# Designing a minibinder against a Vibrio head decoration protein

The target is the head decoration protein from Vibrio.

Target sequence: MEETEYTPDNSLLSPPVTTRGVIKAGEAFAPLTPLMRDDVDTATLVVWDGTPGTAVAMSARTITDTGADQTSVIYPQGGFRISSVNWPETVVTVKAKRAAFIGSAIYVDDDA

Starting binder sequence: SREDERLVARHERIAREAVAKRRREGASRATVRQALAVLHRGVKRRAKDKNLVRDFKRKLDRLLRAYQ

Structure prediction before any mutation:
């Protein structure tokens, strides 16, 4: 039918690659939010807290809190425009934003 | 330690600003809770002084309660 399901090209610097991840109960976020592993249940993902080098995935869907863990589509790799990402309040500089995903298959850049 | 105190003070300032911004925007309490939870997580991961982390969490809980 006539449904359009696409991420605007201006947000992605690479072809989209998706997988499924488990989002910890209590989390809520918009698409393009950096995610990190929870410290206690390391099989689940939470919103990245700004600690350099600990972001491991990018959210692909809006999540609202349901009181339970939720499976969601996430980006485990790829390039993302820095201006399109929903960065935590504590992360202001380009240097800190680039540091988020060091060691992962994700990169962020202004030069799209 | 002095480093932990500076870390917490910075996050307290950011938390107050984040709440004020969201109040001006008419954001939901759930949106405010998530923003504060991220700040708490960052302090908890980085600070070694557990008393400072606990005091910070209490301050965040008060900010959230007042947002009603």

All structures and binding changes described here are computational predictions, not experimental observations.

## 1. R41Q

The predicted interaction between the target and the R41Q variant suffers greatly relative to the starting design, our initial reference. In that design, Arg41 on binder helix 2 forms a salt bridge with target Glu27, hydrogen-bonds to the backbone of target Val47, and lies against target Met36, Val46 and Asp49. With glutamine, the binder cannot be placed reliably. The shorter, neutral side chain probably cannot span this acidic patch, and Arg41 stays.

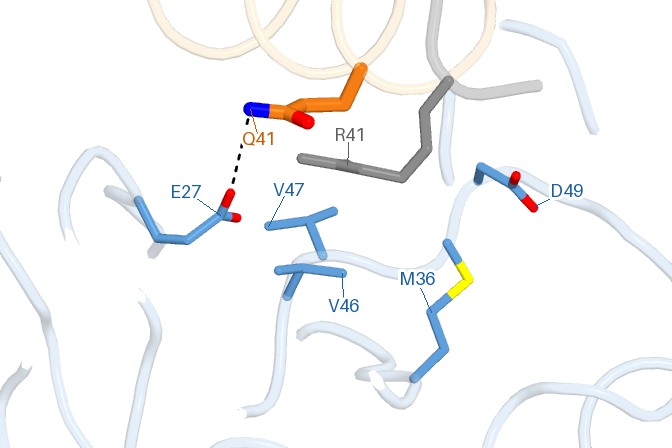
R41Q, with the old side chain in gray, the new one in orange, and target Glu27, Met36, Val46, Val47 and Asp49 in blue. Dashes in these pictures mark polar contacts in a single prediction; the text goes by what most predictions agree on, which may be fewer bonds.

## 2. H40F

H40F leaves the modelled complex with the target essentially unchanged in stability. Neither histidine nor phenylalanine at this helix 2 position makes a lasting contact with the target. Binder Arg45 loses its packing against target Thr51, at no evident cost. The substitution is not kept.

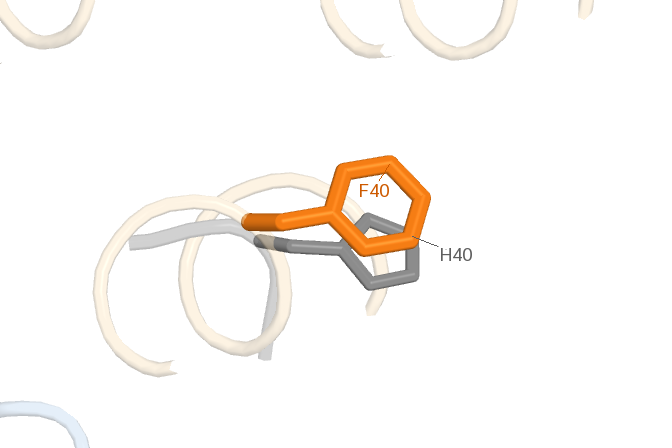
H40F, with no target residue near enough to be drawn.

## 3. Q34M, R41K and R45K

Judged against the reference, Q34M with R41K and R45K confers greatly diminished predicted binding. All three lie on helix 2. In the reference, binder Gln34 hydrogen-bonds to target Glu27 and rests against Ala28, while binder Arg45 forms salt bridges with target Asp39 and Asp49, hydrogen-bonds to Thr51 and touches Met36.

The variant has no dependable binding arrangement and is dropped. Lysine keeps the charge but lacks arginine's broad, hydrogen-bonding guanidinium group, so charge alone may be insufficient, although the three effects cannot be separated.

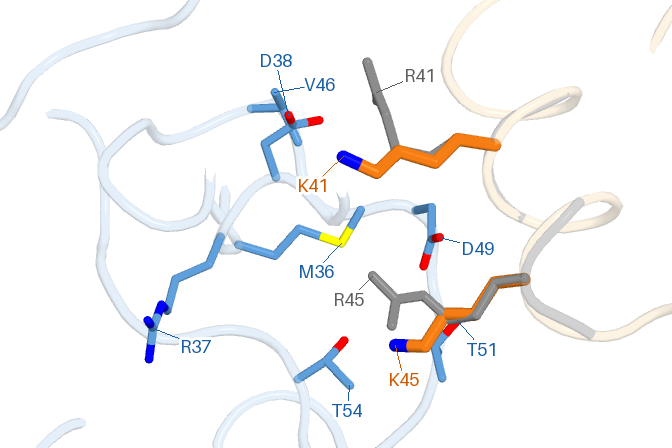
R45K and R41K, overlaid on the reference pose, with target Met36, Arg37, Asp38, Val46, Asp49, Thr51 and Thr54.

## 4. R41H

The computed interaction between the target and the R41H variant suffers severely, and no clear docking geometry emerges. Histidine is shorter than arginine and mostly uncharged at neutral pH, so it is unlikely to pair with target Glu27 while also reaching the Val47 backbone. The reference stands.

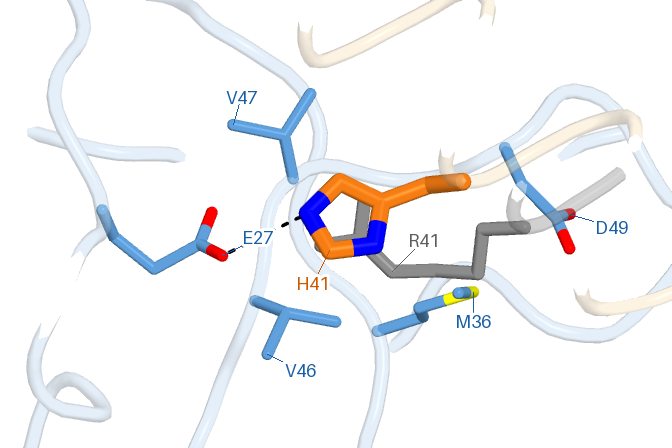
R41H, with target Glu27, Met36, Val46, Val47 and Asp49.

## 5. R10E, H11F and R46T

Together, R10E, H11F and R46T are predicted to destabilize the complex. On helix 1 of the reference, Arg10 hydrogen-bonds to the backbone of target Thr90, and His11 leans on the same residue. Binder Arg46, on helix 2, only grazes target Thr51. The variant's placement is uncertain, and it is set aside. Glutamate's side chain cannot replace arginine as a hydrogen-bond donor, which may contribute, but the other substitutions could matter too.

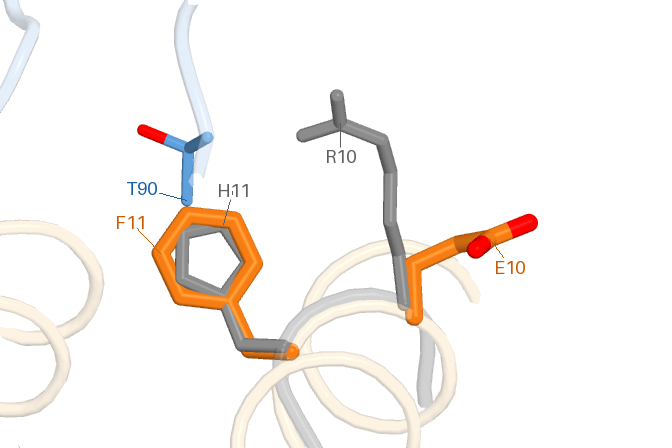
H11F and R10E, overlaid on the reference pose, with target Thr90.

## 6. A20E, R24G and L39V

Compared with the reference, A20E with R24G and L39V confers weaker predicted binding. Ala20 and Arg24 on helix 1 have no persistent target contact, and Leu39 on helix 2 just brushes target Thr90, so direct contacts do not explain the loss or the variant's uncertain placement. Glycine and valine favor helices less than the residues they replace, which might unsettle the binder's fold. None is kept.

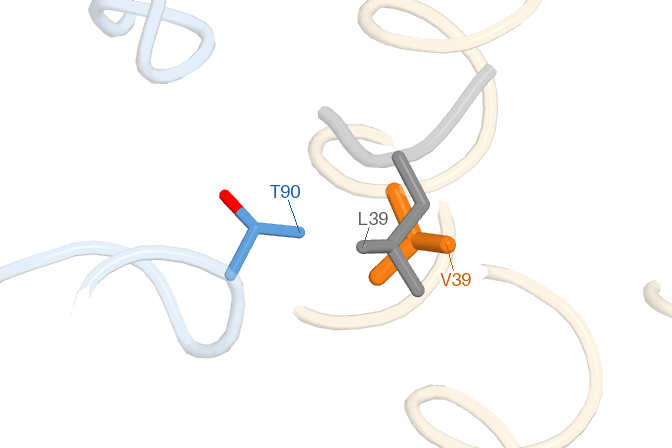
L39V, with target Thr90.

## 7. R22Q

The predicted interaction between the target and the R22Q variant suffers greatly. Arg22 on helix 1 forms a salt bridge with target Glu89, in a loop, and with neutral glutamine no reliable complex is found. This suggests that the charge pair is an important anchor for helix 1. Arg22 is retained.

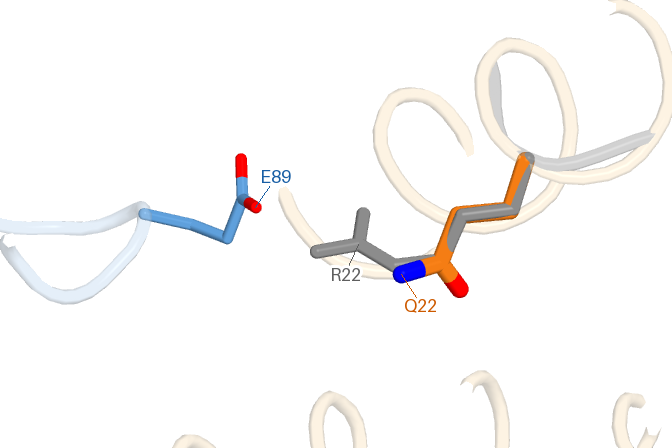
R22Q, overlaid on the reference pose, with target Glu89.

## 8. R46L

The expected outcome of R46L is a less stable complex. Binder Arg46 has only marginal contact with target Thr51, yet the leucine variant cannot be docked with confidence. So faint a contact explains little, though a hydrophobic side chain may be a poor match for this polar neighborhood. The reference is unchanged.

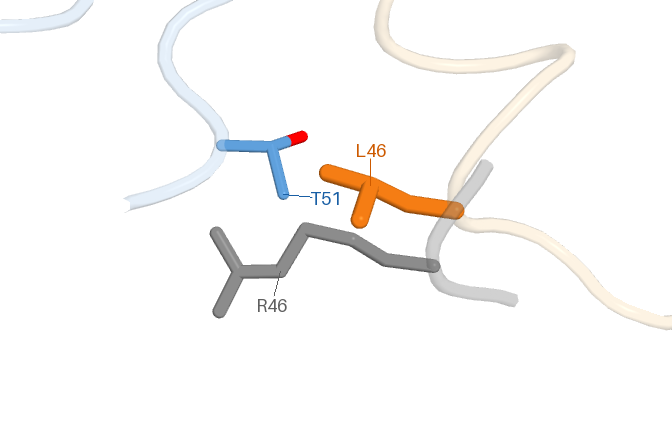
R46L, with target Thr51.

## 9. A18H, V38M and R45T

Judged against the reference, A18H with V38M and R45T confers much poorer computed binding. In the reference, Ala18 on helix 1 sits against target Glu89, and Val38 on helix 2 fits against target Val47 and Asp49. The variant has no well-defined bound position. Larger residues may crowd these sites, and threonine cannot reproduce the salt bridges of binder Arg45, but the blame cannot be apportioned. All three are discarded.

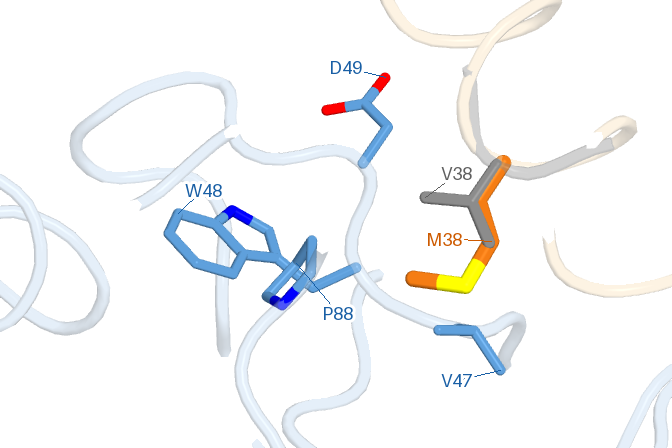
V38M, overlaid on the reference pose, with target Val47, Trp48, Asp49 and Pro88.

## 10. K50P

The modelled interaction between the target and the K50P variant is largely unaffected. Position 50, on binder helix 3, makes no sustained target contact with either side chain. Proline often disrupts helices but appears tolerated here, perhaps because it sits near the start of one. The starting design remains the reference.

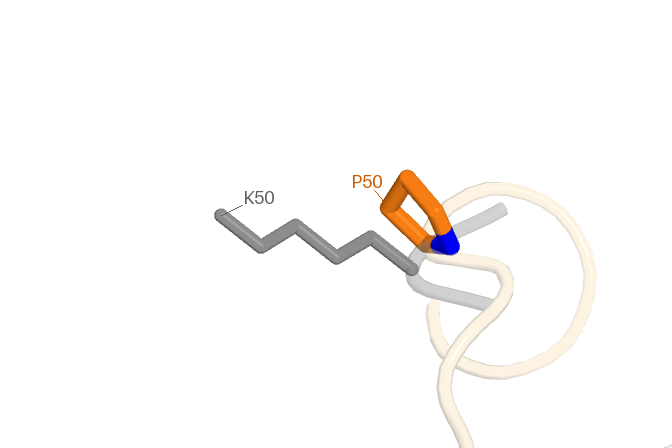
K50P, with no target residue close enough to appear.

## 11. R41M

R41M is predicted to destabilize the complex severely, leaving the binder without a trustworthy placement. Methionine could mimic the hydrocarbon portion of Arg41 against target Met36 and Val46, but it supplies neither the salt bridge nor the backbone hydrogen bond. Taken with glutamine and histidine, this suggests that the site needs reach, positive charge and hydrogen-bond donors together. Arg41 stays.

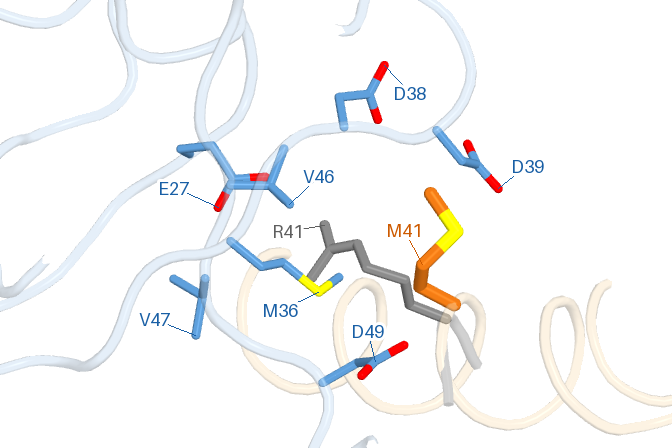
R41M, with target Glu27, Met36, Asp38, Asp39, Val46, Val47 and Asp49.

## 12. Q34M, A37K and G42Y

Judged against the reference, Q34M with A37K and G42Y confers greatly improved predicted binding. All three sit on helix 2. Met34 gives up glutamine's hydrogen bond to target Glu27 and instead lies across target Glu27, Ala28 and Val47. Where binder Ala37 had no lasting contact, Lys37 forms a salt bridge with target Glu27 and a hydrogen bond to the Gly26 backbone. Where binder Gly42 hardly reached target Asp49, Tyr42 covers Asp49 and Gly50.

On helix 1, Arg10 and His11 lose their contacts with target Thr90, and Ile14 loses its contact with target Glu89. The added packing and charge pairing appear to outweigh these losses, though no substitution can be credited individually. This variant becomes the reference.

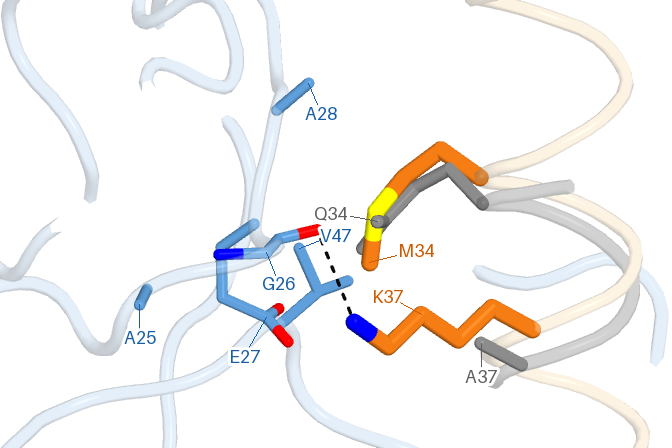
Q34M and A37K, with target Ala25, Gly26, Glu27, Ala28 and Val47.

## 13. A18H, R41V and R46S

The predicted interaction between the target and the variant carrying A18H, R41V and R46S suffers greatly, and its geometry is unresolved. In the new reference, binder Ala18 still meets target Glu89, binder Arg41 keeps its whole network, and binder Arg46 skims target Thr51 and Pro52. Given the earlier single substitutions, losing Arg41 is a plausible cause, although the other changes may contribute. The variant is dropped.

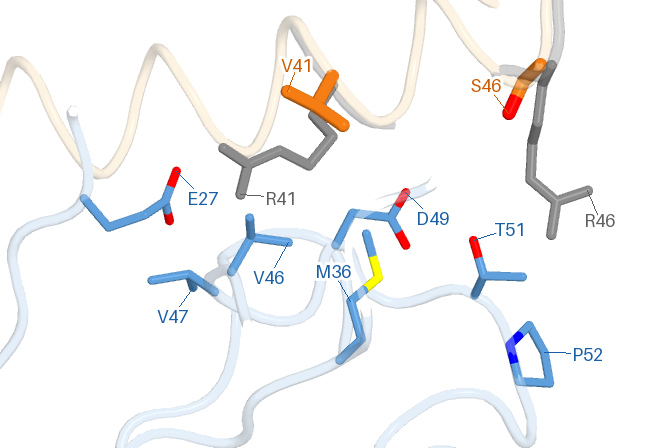
R41V and R46S, overlaid on the reference pose, with target Glu27, Met36, Val46, Val47, Asp49, Thr51 and Pro52.

## 14. R41T, R45H and R46L

In combination, R41T, R45H and R46L strongly destabilize the modelled complex, and no convincing bound arrangement remains. Helix 2 loses the arginines that pair with target Glu27 and Asp39, along with neighboring Arg46. Removing so much positive charge opposite an acidic surface probably accounts for the result. The reference stands.

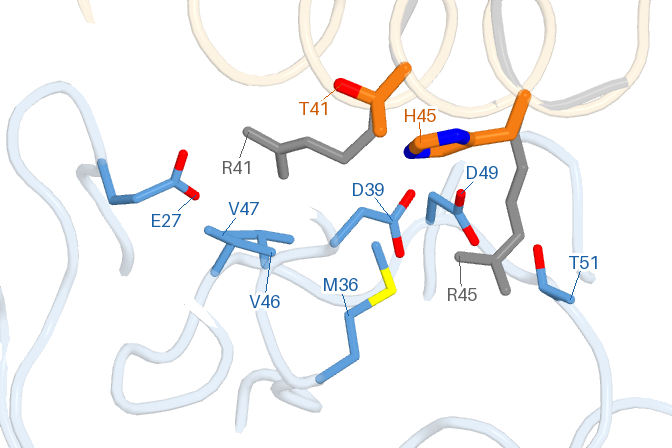
R45H and R41T, overlaid on the reference pose, with target Glu27, Met36, Asp39, Val46, Val47, Asp49 and Thr51.

## 15. R46H

Relative to the reference, R46H confers improved predicted binding. Whereas binder Arg46 only skimmed target Thr51 and Pro52, His46 settles against Thr51 and hydrogen-bonds to it. Binder Ile14 also gains contact with target Thr90. A compact polar ring seems to suit this threonine better than a long, flexible arginine, and it offers a hydrogen bond that leucine could not. His46 is carried forward into the reference.

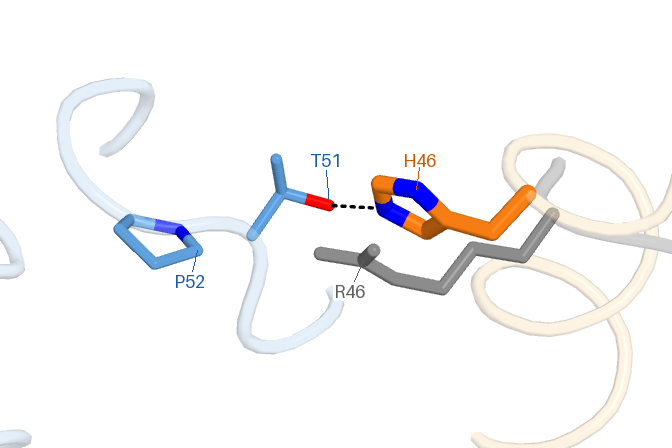
R46H, with target Thr51 and Pro52.

## 16. R22H

The computed interaction between the target and the R22H variant is about as favorable as before. Binder His22 hydrogen-bonds to target Glu89 in place of arginine's salt bridge, while binder Lys21 forms a new salt bridge with that glutamate. This compensation may explain the contrast with R22Q, although that substitution was made in an earlier reference. Arg22 is kept.

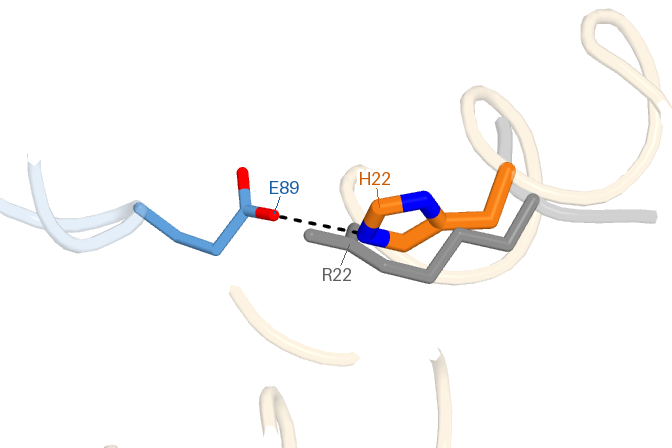
R22H, with target Glu89.

## 17. I14T, M34L and H46L

The predicted outcome of I14T, M34L and H46L is a much less stable complex. Binder Thr14 loses isoleucine's packing against target Thr90 and only brushes Glu89. Binder Leu34 keeps contact with target Ala28 but not with Glu27 or Val47, perhaps because its branched side chain has less reach than methionine. Binder Leu46 no longer engages target Thr51. A new contact between binder Tyr42 and target Thr90 evidently cannot offset these combined losses, and the variant is not kept.

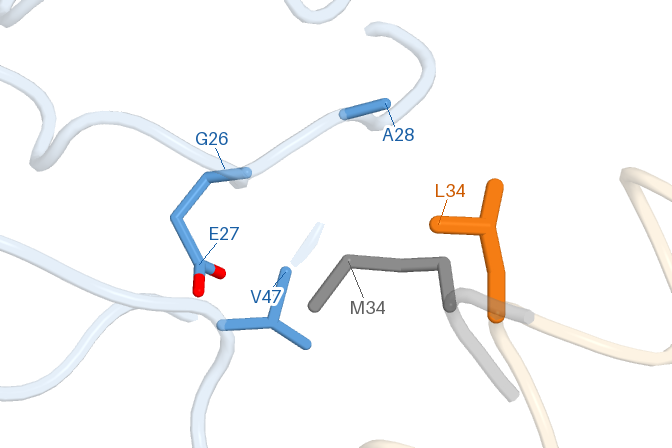
M34L, with target Gly26, Glu27, Ala28 and Val47.

## 18. A18D, M34W and H46S

Judged against the reference, A18D with M34W and H46S confers greatly diminished predicted binding. The variant cannot be positioned reliably, so explanations are tentative. Binder Asp18 would put a negative charge beside target Glu89, tryptophan may be too bulky for the space that binder Met34 fills, and serine may be too small to engage target Thr51 as histidine does. None is adopted.

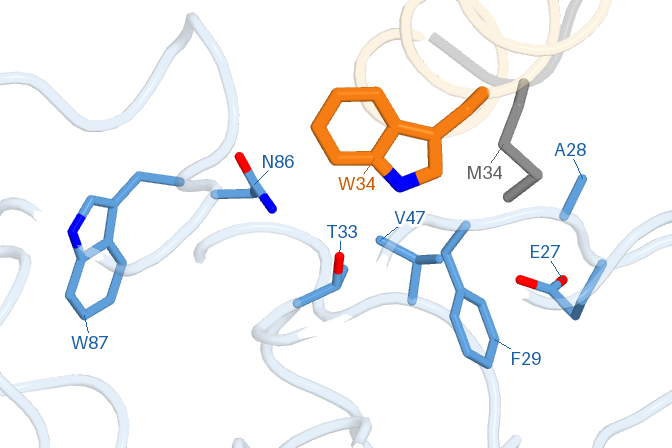
M34W, with target Glu27, Ala28, Phe29, Thr33, Val47, Asn86 and Trp87.

## The resulting design

The best design overall is variant 15, which carries Q34M, A37K, G42Y and R46H. It is predicted to bind far better than the starting design, and its interface is modelled with confidence.

Final binder sequence: SREDERLVARHERIAREAVAKRRREGASRATVRMALKVLHRYVKRHAKDKNLVRDFKRKLDRLLRAYQ

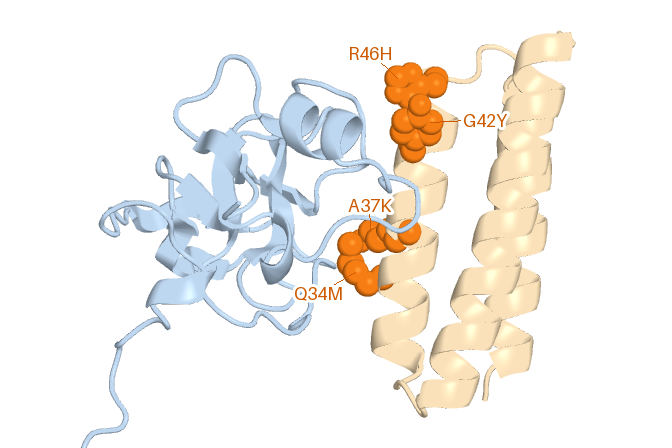
The whole final complex, with the target in pale blue, the binder in pale orange, and side chains that differ from the start as orange spheres.

## What this target wants from a binder

The predictions favor a positively charged helix 2 facing target Glu27, Asp39 and Asp49. The clearest requirement is arginine at binder position 41, which combines charge pairing, backbone hydrogen bonding and packing. Binder Arg45 pairs with the two aspartates and also appears worth preserving, though it was only changed alongside other residues.

Around these arginines, the favored binder has a long, flexible Met34 and a compact Val38 against target Val47, a cationic Lys37 at target Gly26 and Glu27, and an aromatic Tyr42 over the target loop from Asp49 to Thr51. The support for Met34, Lys37 and Tyr42 applies to them as a group. At position 46, histidine improves predicted binding as a single substitution, probably by engaging target Thr51.

On helix 1, the predictions favor a positive partner for target Glu89, supplied by Arg22 or by Lys21 alongside His22. The favored binder also keeps a small Ala18 beside that glutamate and a hydrophobic Ile14 against target Thr90.

The predictions argue against replacing binder Arg41, leaving target Glu89 without a positive partner, or putting leucine at binder position 46. Less certainly, they disfavor bulky or acidic residues at binder position 18, leucine or tryptophan at 34, and substitutions that may weaken the two binding helices.